Engineer: The target is a DRBM domain-containing protein from Suillus, possibly just one domain of it: MSRYTIALNNHYQSRRRLHAVTWAEVQSGPPHALSWTMTCKVEGEVISTATANQKGVAKEEAARIACERLGIN

The starting design is a 75-residue minibinder: QETFFVLKENEKDALEILEKMVEKRSPKLARLVRRLKNASEEEMREIVKEAGPGVKAYFDENGNLVIKLDDDFPD

Folding the sequences together gives this model.
């Protein structure tokens, strides 16, 4: 569930990049059908966006896409 | 039915997400979101007081920006 998020964070922390990875979150209703859209930015550049019915799922998918695009294993 | 948005963490980035989500569907909401996106933190607090008709905007107890639309929002 958090494999790619951890990999992304470790990659930039090991390189001492203090502002490397940031997240934006929009939760959307209605209350009985919530969704989350998570966007991953690296140094101000949008790398990925994902939407899911659970925040953790959306964040992990955005992280997976980011790792793929950035070549992070 | 009733549509709401809660913008958490990095409000400006979240406002950009929201702008893209609504820009083709609700030009009036998109303009409000764009005003908020381009505003300072102090200006955002004043802008939310002016939201409406048909829209409520406020900061909740956790500091999150909340935008709620009436069911029949005119745009």
């Amino acid at each position: 569930m958090s494999r790619y998020t951890i990999a992304l964070n470790n990659h930039y922390q090991s390189r001492r990049r203090l502002h490397a990875v940031t997240w934006a979150e929009v939760q959307s209703g209605p209350p009985h059908a919530l969704s989350w859209t998570m966007t991953c930015k690296v140094e101000g550049e949008v790398i990925s966006t994902a939407t899911a019915n659970q925040k953790g799922v959306a964040k992990e998918e955005a992280a997976r896409i980011a790792c793929e695009r950035l070549g992070i294993n | 039915q009733e549509t709401f948005f809660v913008l958490k963490e990095n409000e400006k980035d979240a406002l950009e997400i929201l702008e893209k989500m609504v820009e083709k569907r609700s030009p009036k909401l998109a303009r409000l979101v764009r005003r908020l996106k381009n505003a300072s933190e102090e200006e955002m607090r004043e802008i939310v007081k002016e939201a409406g008709p048909g829209v409520k905007a406020y900061f909740d107890e956790n500091g999150n920006l909340v935008i709620k639309l009436d069911d029949d929002f005119p745009d």

How does it sit?

Analyst: Its first strand pairs with a target strand, with backbone hydrogen bonds from binder F4, V6 and K8 to target G29, Q27 and E25. Binder N10 bonds to the target's W23 backbone, and the first helix brings D13 and I17 against the target's sheet. Every structure and binding effect here comes from computation, not measurement.

Engineer: Take Q1F/E2L/M21I. Binder Q1 and E2 graze the target loop around P30, and helix residue M21 brushes target V26 and S28.

Analyst: The mutant comes out far behind in the prediction. It has no reliable pose, and the light original contacts do not explain why.

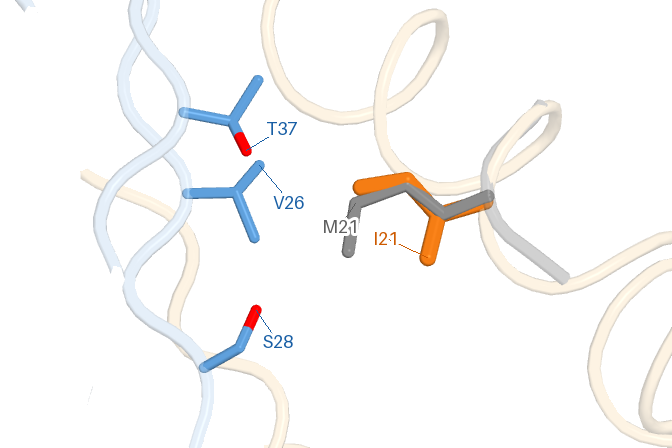
M21I near target V26, S28 and T37, with the old side chain gray, the new one orange and target residues blue, as in every close-up. Throughout, dashed lines are the polar contacts of just the one model drawn; the description keeps to bonds found in a majority of the models.

Engineer: What about A14F, where the helix just reaches target A24, E25 and V26?

Analyst: It is predicted to destabilize the complex greatly. No clear binding mode emerges, perhaps because a ring crowds the gap between helix and target strand.

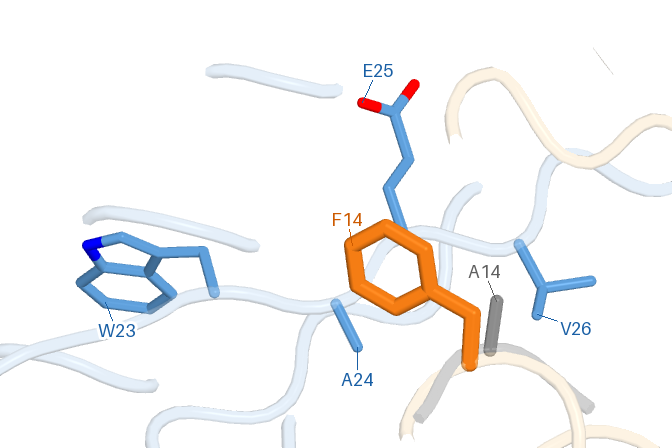
A14F with target W23, A24, E25 and V26.

Engineer: And T3F/V6T, in the first strand? T3 has no steady contact, while V6 pairs with target Q27.

Analyst: This comes out ahead in the prediction and becomes the reference, the design to beat. F3 rests on target S28, G29 and P30, while binder F4 stops packing on G29, P30 and L34. T6 keeps the backbone bond. The new ring may cover the loop well, but neither replacement is isolated.

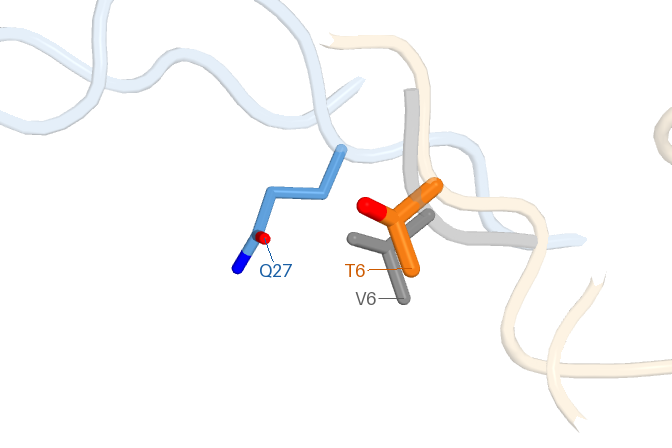
V6T beside target Q27.

Engineer: How about E2P/N10E/K20E? E2 skims target P30 and P31, loop residue N10 bonds to W23, and helix residue K20 holds no lasting contact.

Analyst: The prediction puts it far behind, with an uncertain pose. Glutamate cannot donate a side-chain hydrogen bond as asparagine can, which is one possible cause.

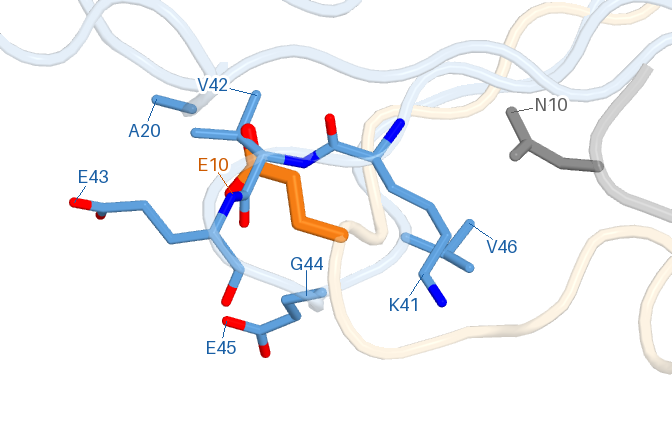
N10E with target A20 and the stretch from K41 to V46.

Engineer: Consider E2P/F3I/T6V. E2 grazes the target loop, F3 lies on S28, G29 and P30, and T6 pairs with Q27.

Analyst: A large destabilization is predicted. P2 brushes P30 and I3 packs only on G29, though V6 still pairs and binder K8 gains a bond to Q27. Reduced loop coverage or proline's stiff backbone may be responsible.

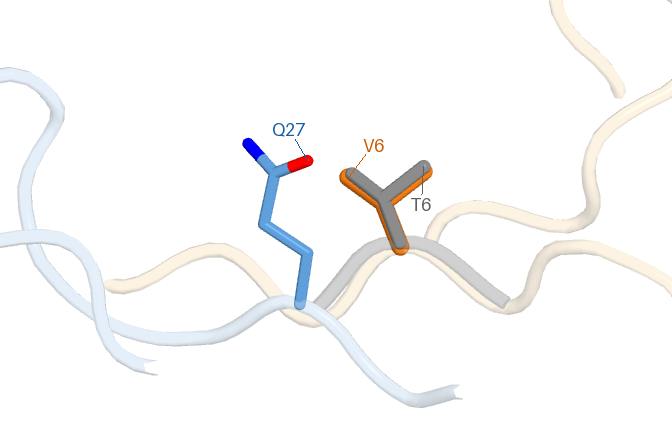
T6V beside target Q27.

Engineer: What of N10E/D13S? N10 bonds to target W23, and D13 forms a salt bridge with target K41.

Analyst: It falls far behind in the prediction and finds no dependable placement. Serine cannot supply the charge pair, so two neighboring polar anchors may be lost together.

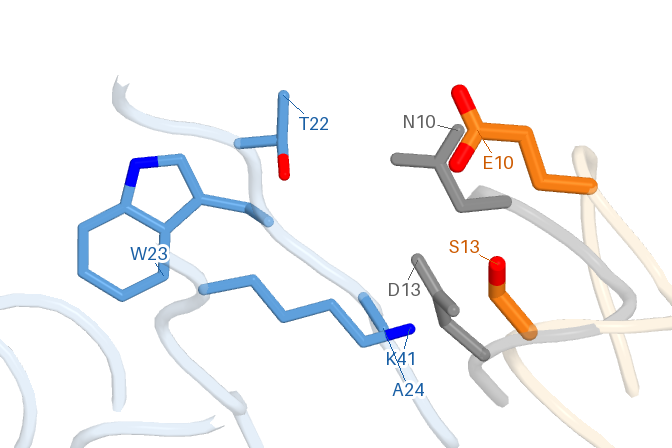
N10E/D13S with target T22, W23, A24 and K41.

Engineer: Now E9Y/I17S. Loop residue E9 sits near the like-charged target E25 and bridges to K55, while I17 covers A24, V26, T37 and T39.

Analyst: The complex is predicted to be much less stable, with no settled pose. Small, polar serine probably covers that patch poorly, though tyrosine may contribute.

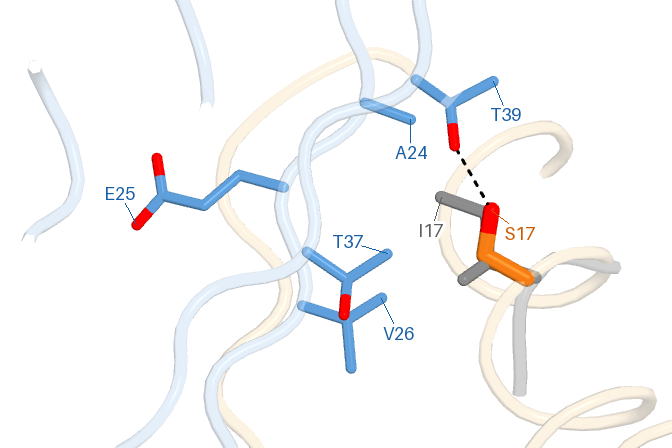
I17S with target A24, E25, V26, T37 and T39.

Engineer: And K8R/I17V/P74K? K8 pairs with and packs against target E25, I17 covers that same patch, and P74, in the tail, has no steady partner.

Analyst: These are predicted to stabilize the complex, and all three enter the reference. R8 keeps those contacts and adds a salt bridge to E25 and a hydrogen bond to Q27. V17 packs on V26 and T39, binder M21 reaches T37, and K74 stays free. Arginine's several donors plausibly help, but the credit cannot be divided.

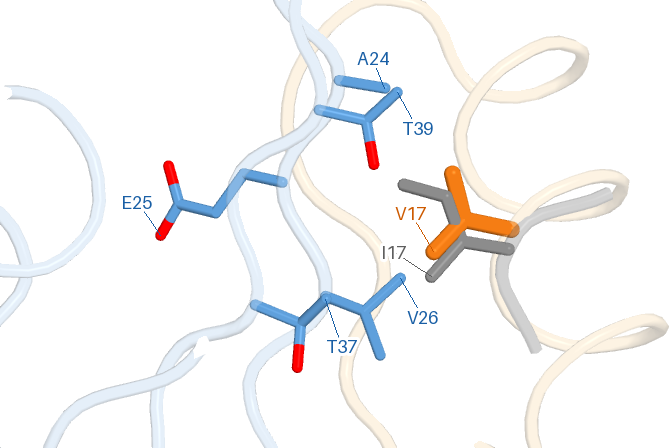
I17V with target A24, E25, V26, T37 and T39.

Engineer: What does T6V/L7I do? T6 pairs with target Q27, and L7, just past the strand, brushes E25 and V26.

Analyst: It lands far behind in the prediction. V6 still pairs, I7 grazes E25 and binder F4 regains its loop packing, but R8 loses its backbone bond to E25. Branching close to the backbone at position 7 may disturb the pairing.

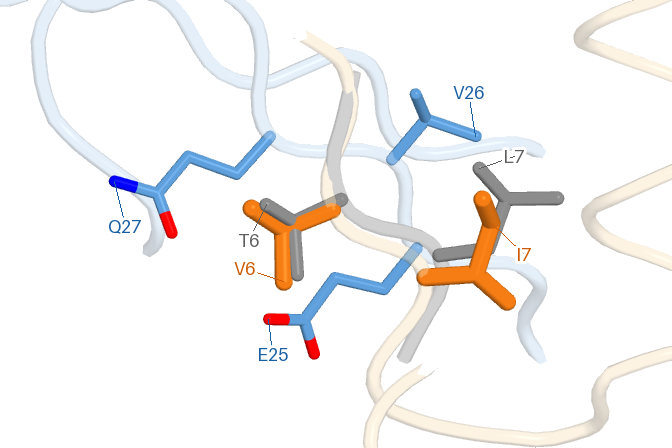
T6V/L7I with target E25, V26 and Q27.

Engineer: Then F4Y/R8Q? F4 bonds to target G29 and touches P31, while R8 engages E25 and Q27.

Analyst: The predicted destabilization is large, and the pose is unresolved. Glutamine gives up the charge attraction to E25, though tyrosine's hydroxyl could also matter.

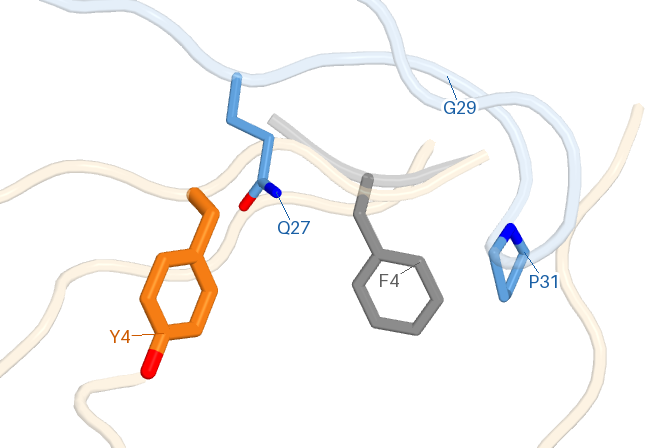
F4Y with target Q27, G29 and P31.

Engineer: Take E2R/F3L/F5Y. E2 skirts the target loop, F3 lies against G29 and P30, and F5 against S28.

Analyst: This mutant trails far behind in the prediction, without a trustworthy pose. Both phenylalanines may suit this edge, but the charge reversal clouds that inference.

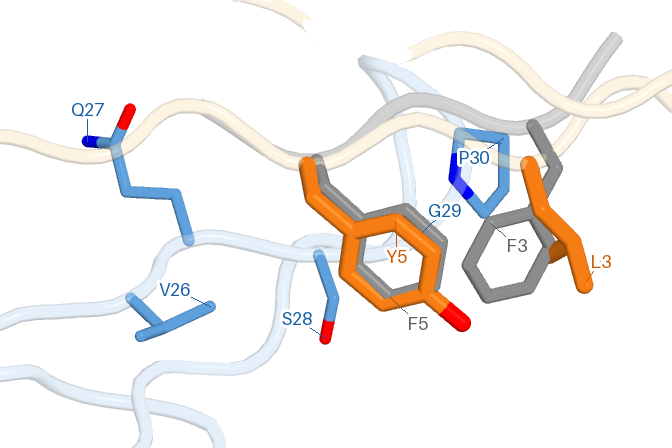
F5Y and F3L along target V26 to P30.

Engineer: How about E2L/N10R, with E2 at the fringe of that loop and N10 bonded to target W23?

Analyst: It is predicted to destabilize the complex severely, leaving the placement uncertain. Arginine can donate hydrogen bonds, so asparagine's short reach may be what fits here, unless leucine is the cause.

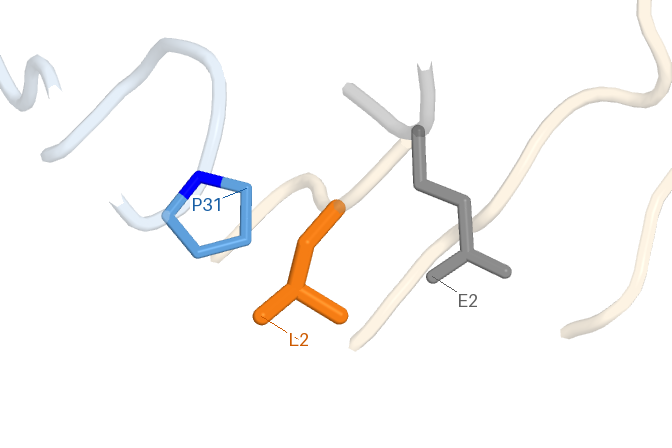
E2L near target P31.

Engineer: What about L7A alone? L7 makes only glancing contact with target E25 and V26.

Analyst: It comes out ahead in the prediction and is the new reference. A7 packs on E25 and bonds to its backbone. The bond to target G29 passes from binder F4 to F3, F3 gives up its packing on G29 and P30, E2 settles on G29, and F4 on S28. The strand appears to slip by one residue, perhaps because alanine fits where leucine cannot.

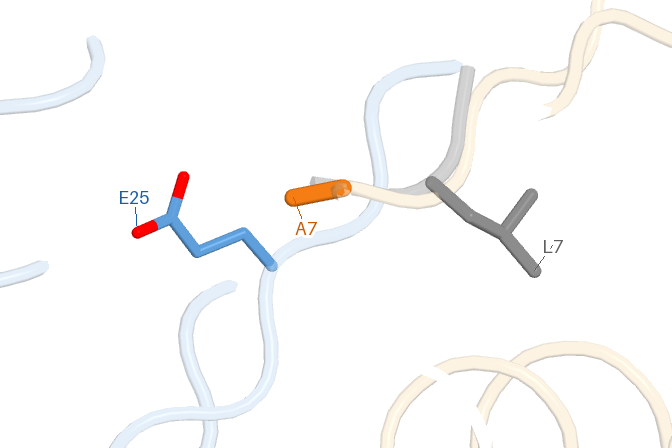
L7A beside target E25.

Engineer: And E16D, at a helix position with no steady target contact?

Analyst: The prediction leaves it far behind, with no credible pose. Contacts do not explain this, although aspartate's weaker helix preference might.

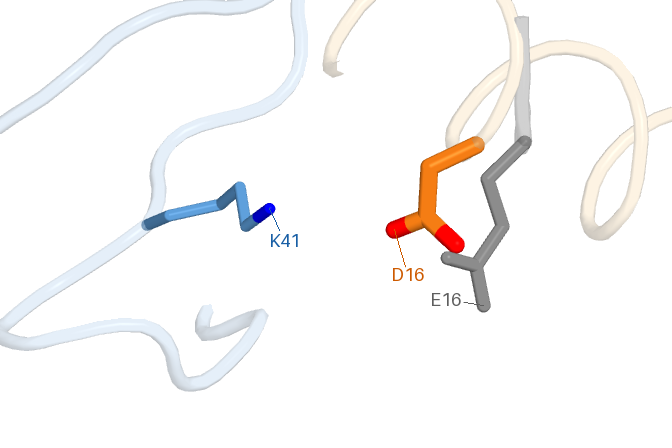
E16D near target K41.

Engineer: What about N10E/A14F? N10 still bonds to target W23, and A14 sits lightly against A24, E25 and V26.

Analyst: A large loss of stability is predicted, and no pose stands out. A14F alone does similarly in the starting design, so this says little about glutamate.

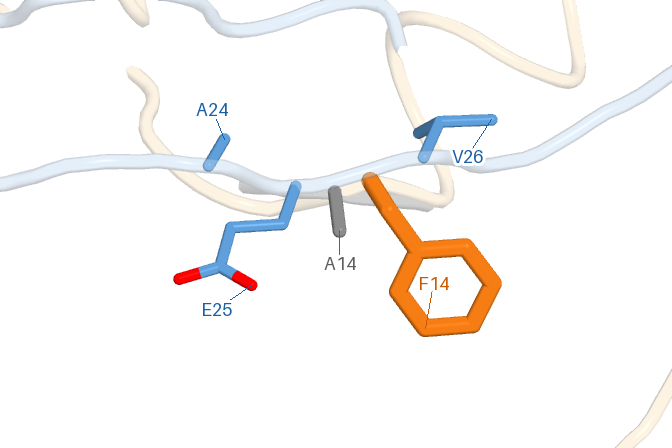
A14F with target A24, E25 and V26.

Engineer: Consider E9V/N10E/N38L. E9 lies near target E25, N10 bonds to W23, and N38, in the second helix, has no regular partner.

Analyst: It comes out far behind in the prediction. None of the new residues holds a contact. Binder Q1 gains packing on the target loop, as does F3, but F3 loses its G29 backbone bond, and E2 and F4 lose their packing. Losing the W23 bond may outweigh any relief from charge repulsion.

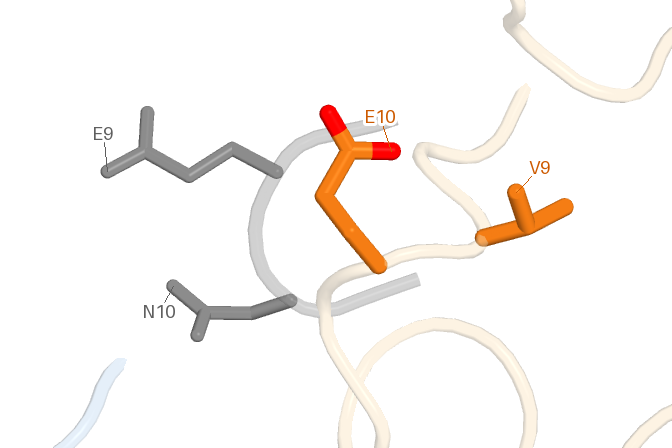
N10E and E9V, with no target residue close enough to draw.

Engineer: And A14F by itself in this reference, where A14 still grazes target A24, E25 and V26?

Analyst: It is again predicted to destabilize the complex greatly, with no firm pose. That supports the idea that space here is tight.

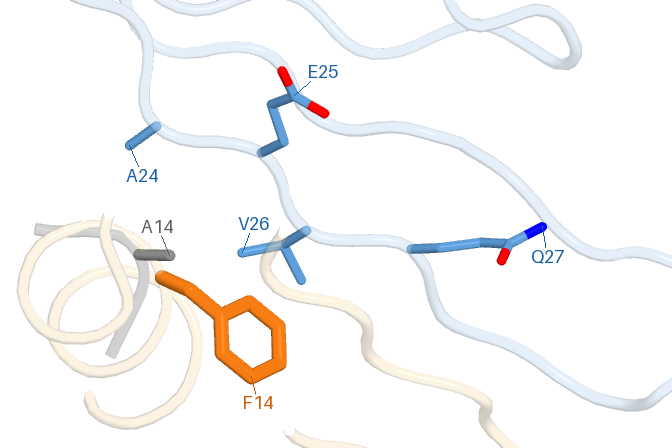
A14F with target A24, E25, V26 and Q27.

Engineer: Which design is best overall?

Analyst: The one carrying T3F/V6T/L7A/K8R/I17V/P74K, which comes out far ahead of the start in the prediction and has a confidently modelled interface: QEFFFTARENEKDALEVLEKMVEKRSPKLARLVRRLKNASEEEMREIVKEAGPGVKAYFDENGNLVIKLDDDFKD

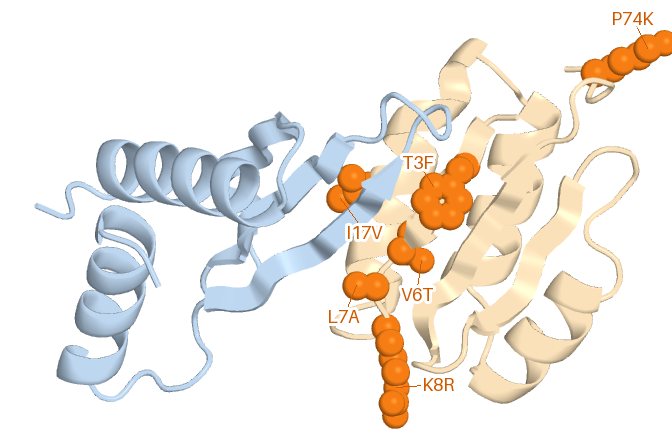
The final complex, with the target pale blue, the binder pale orange and side chains changed from the start as orange spheres.

Engineer: So what does this target want?

Analyst: The predictions favor a strand paired along its edge, with binder F3, F5 and A7 bonding to the backbone of target G29, Q27 and E25. Aromatic side chains suit this stretch: F3 packs on Q27 and L34, F4 on S28, and F5 on Q27 and W36. Binder positions 7 and 14 do best with small alanine. N10 offers a short donor to target W23, D13 an acid to K41, and V17 and M21 nonpolar cover for V26. T6 and R8 carry over, but neither holds a steady contact in the final pose.

The predictions most clearly disfavor a bulky ring at 14 and aspartate at 16. Charged replacements at 10, serine at 13 or 17, and aliphatic residues at 3 also look risky, although those appear only alongside other changes.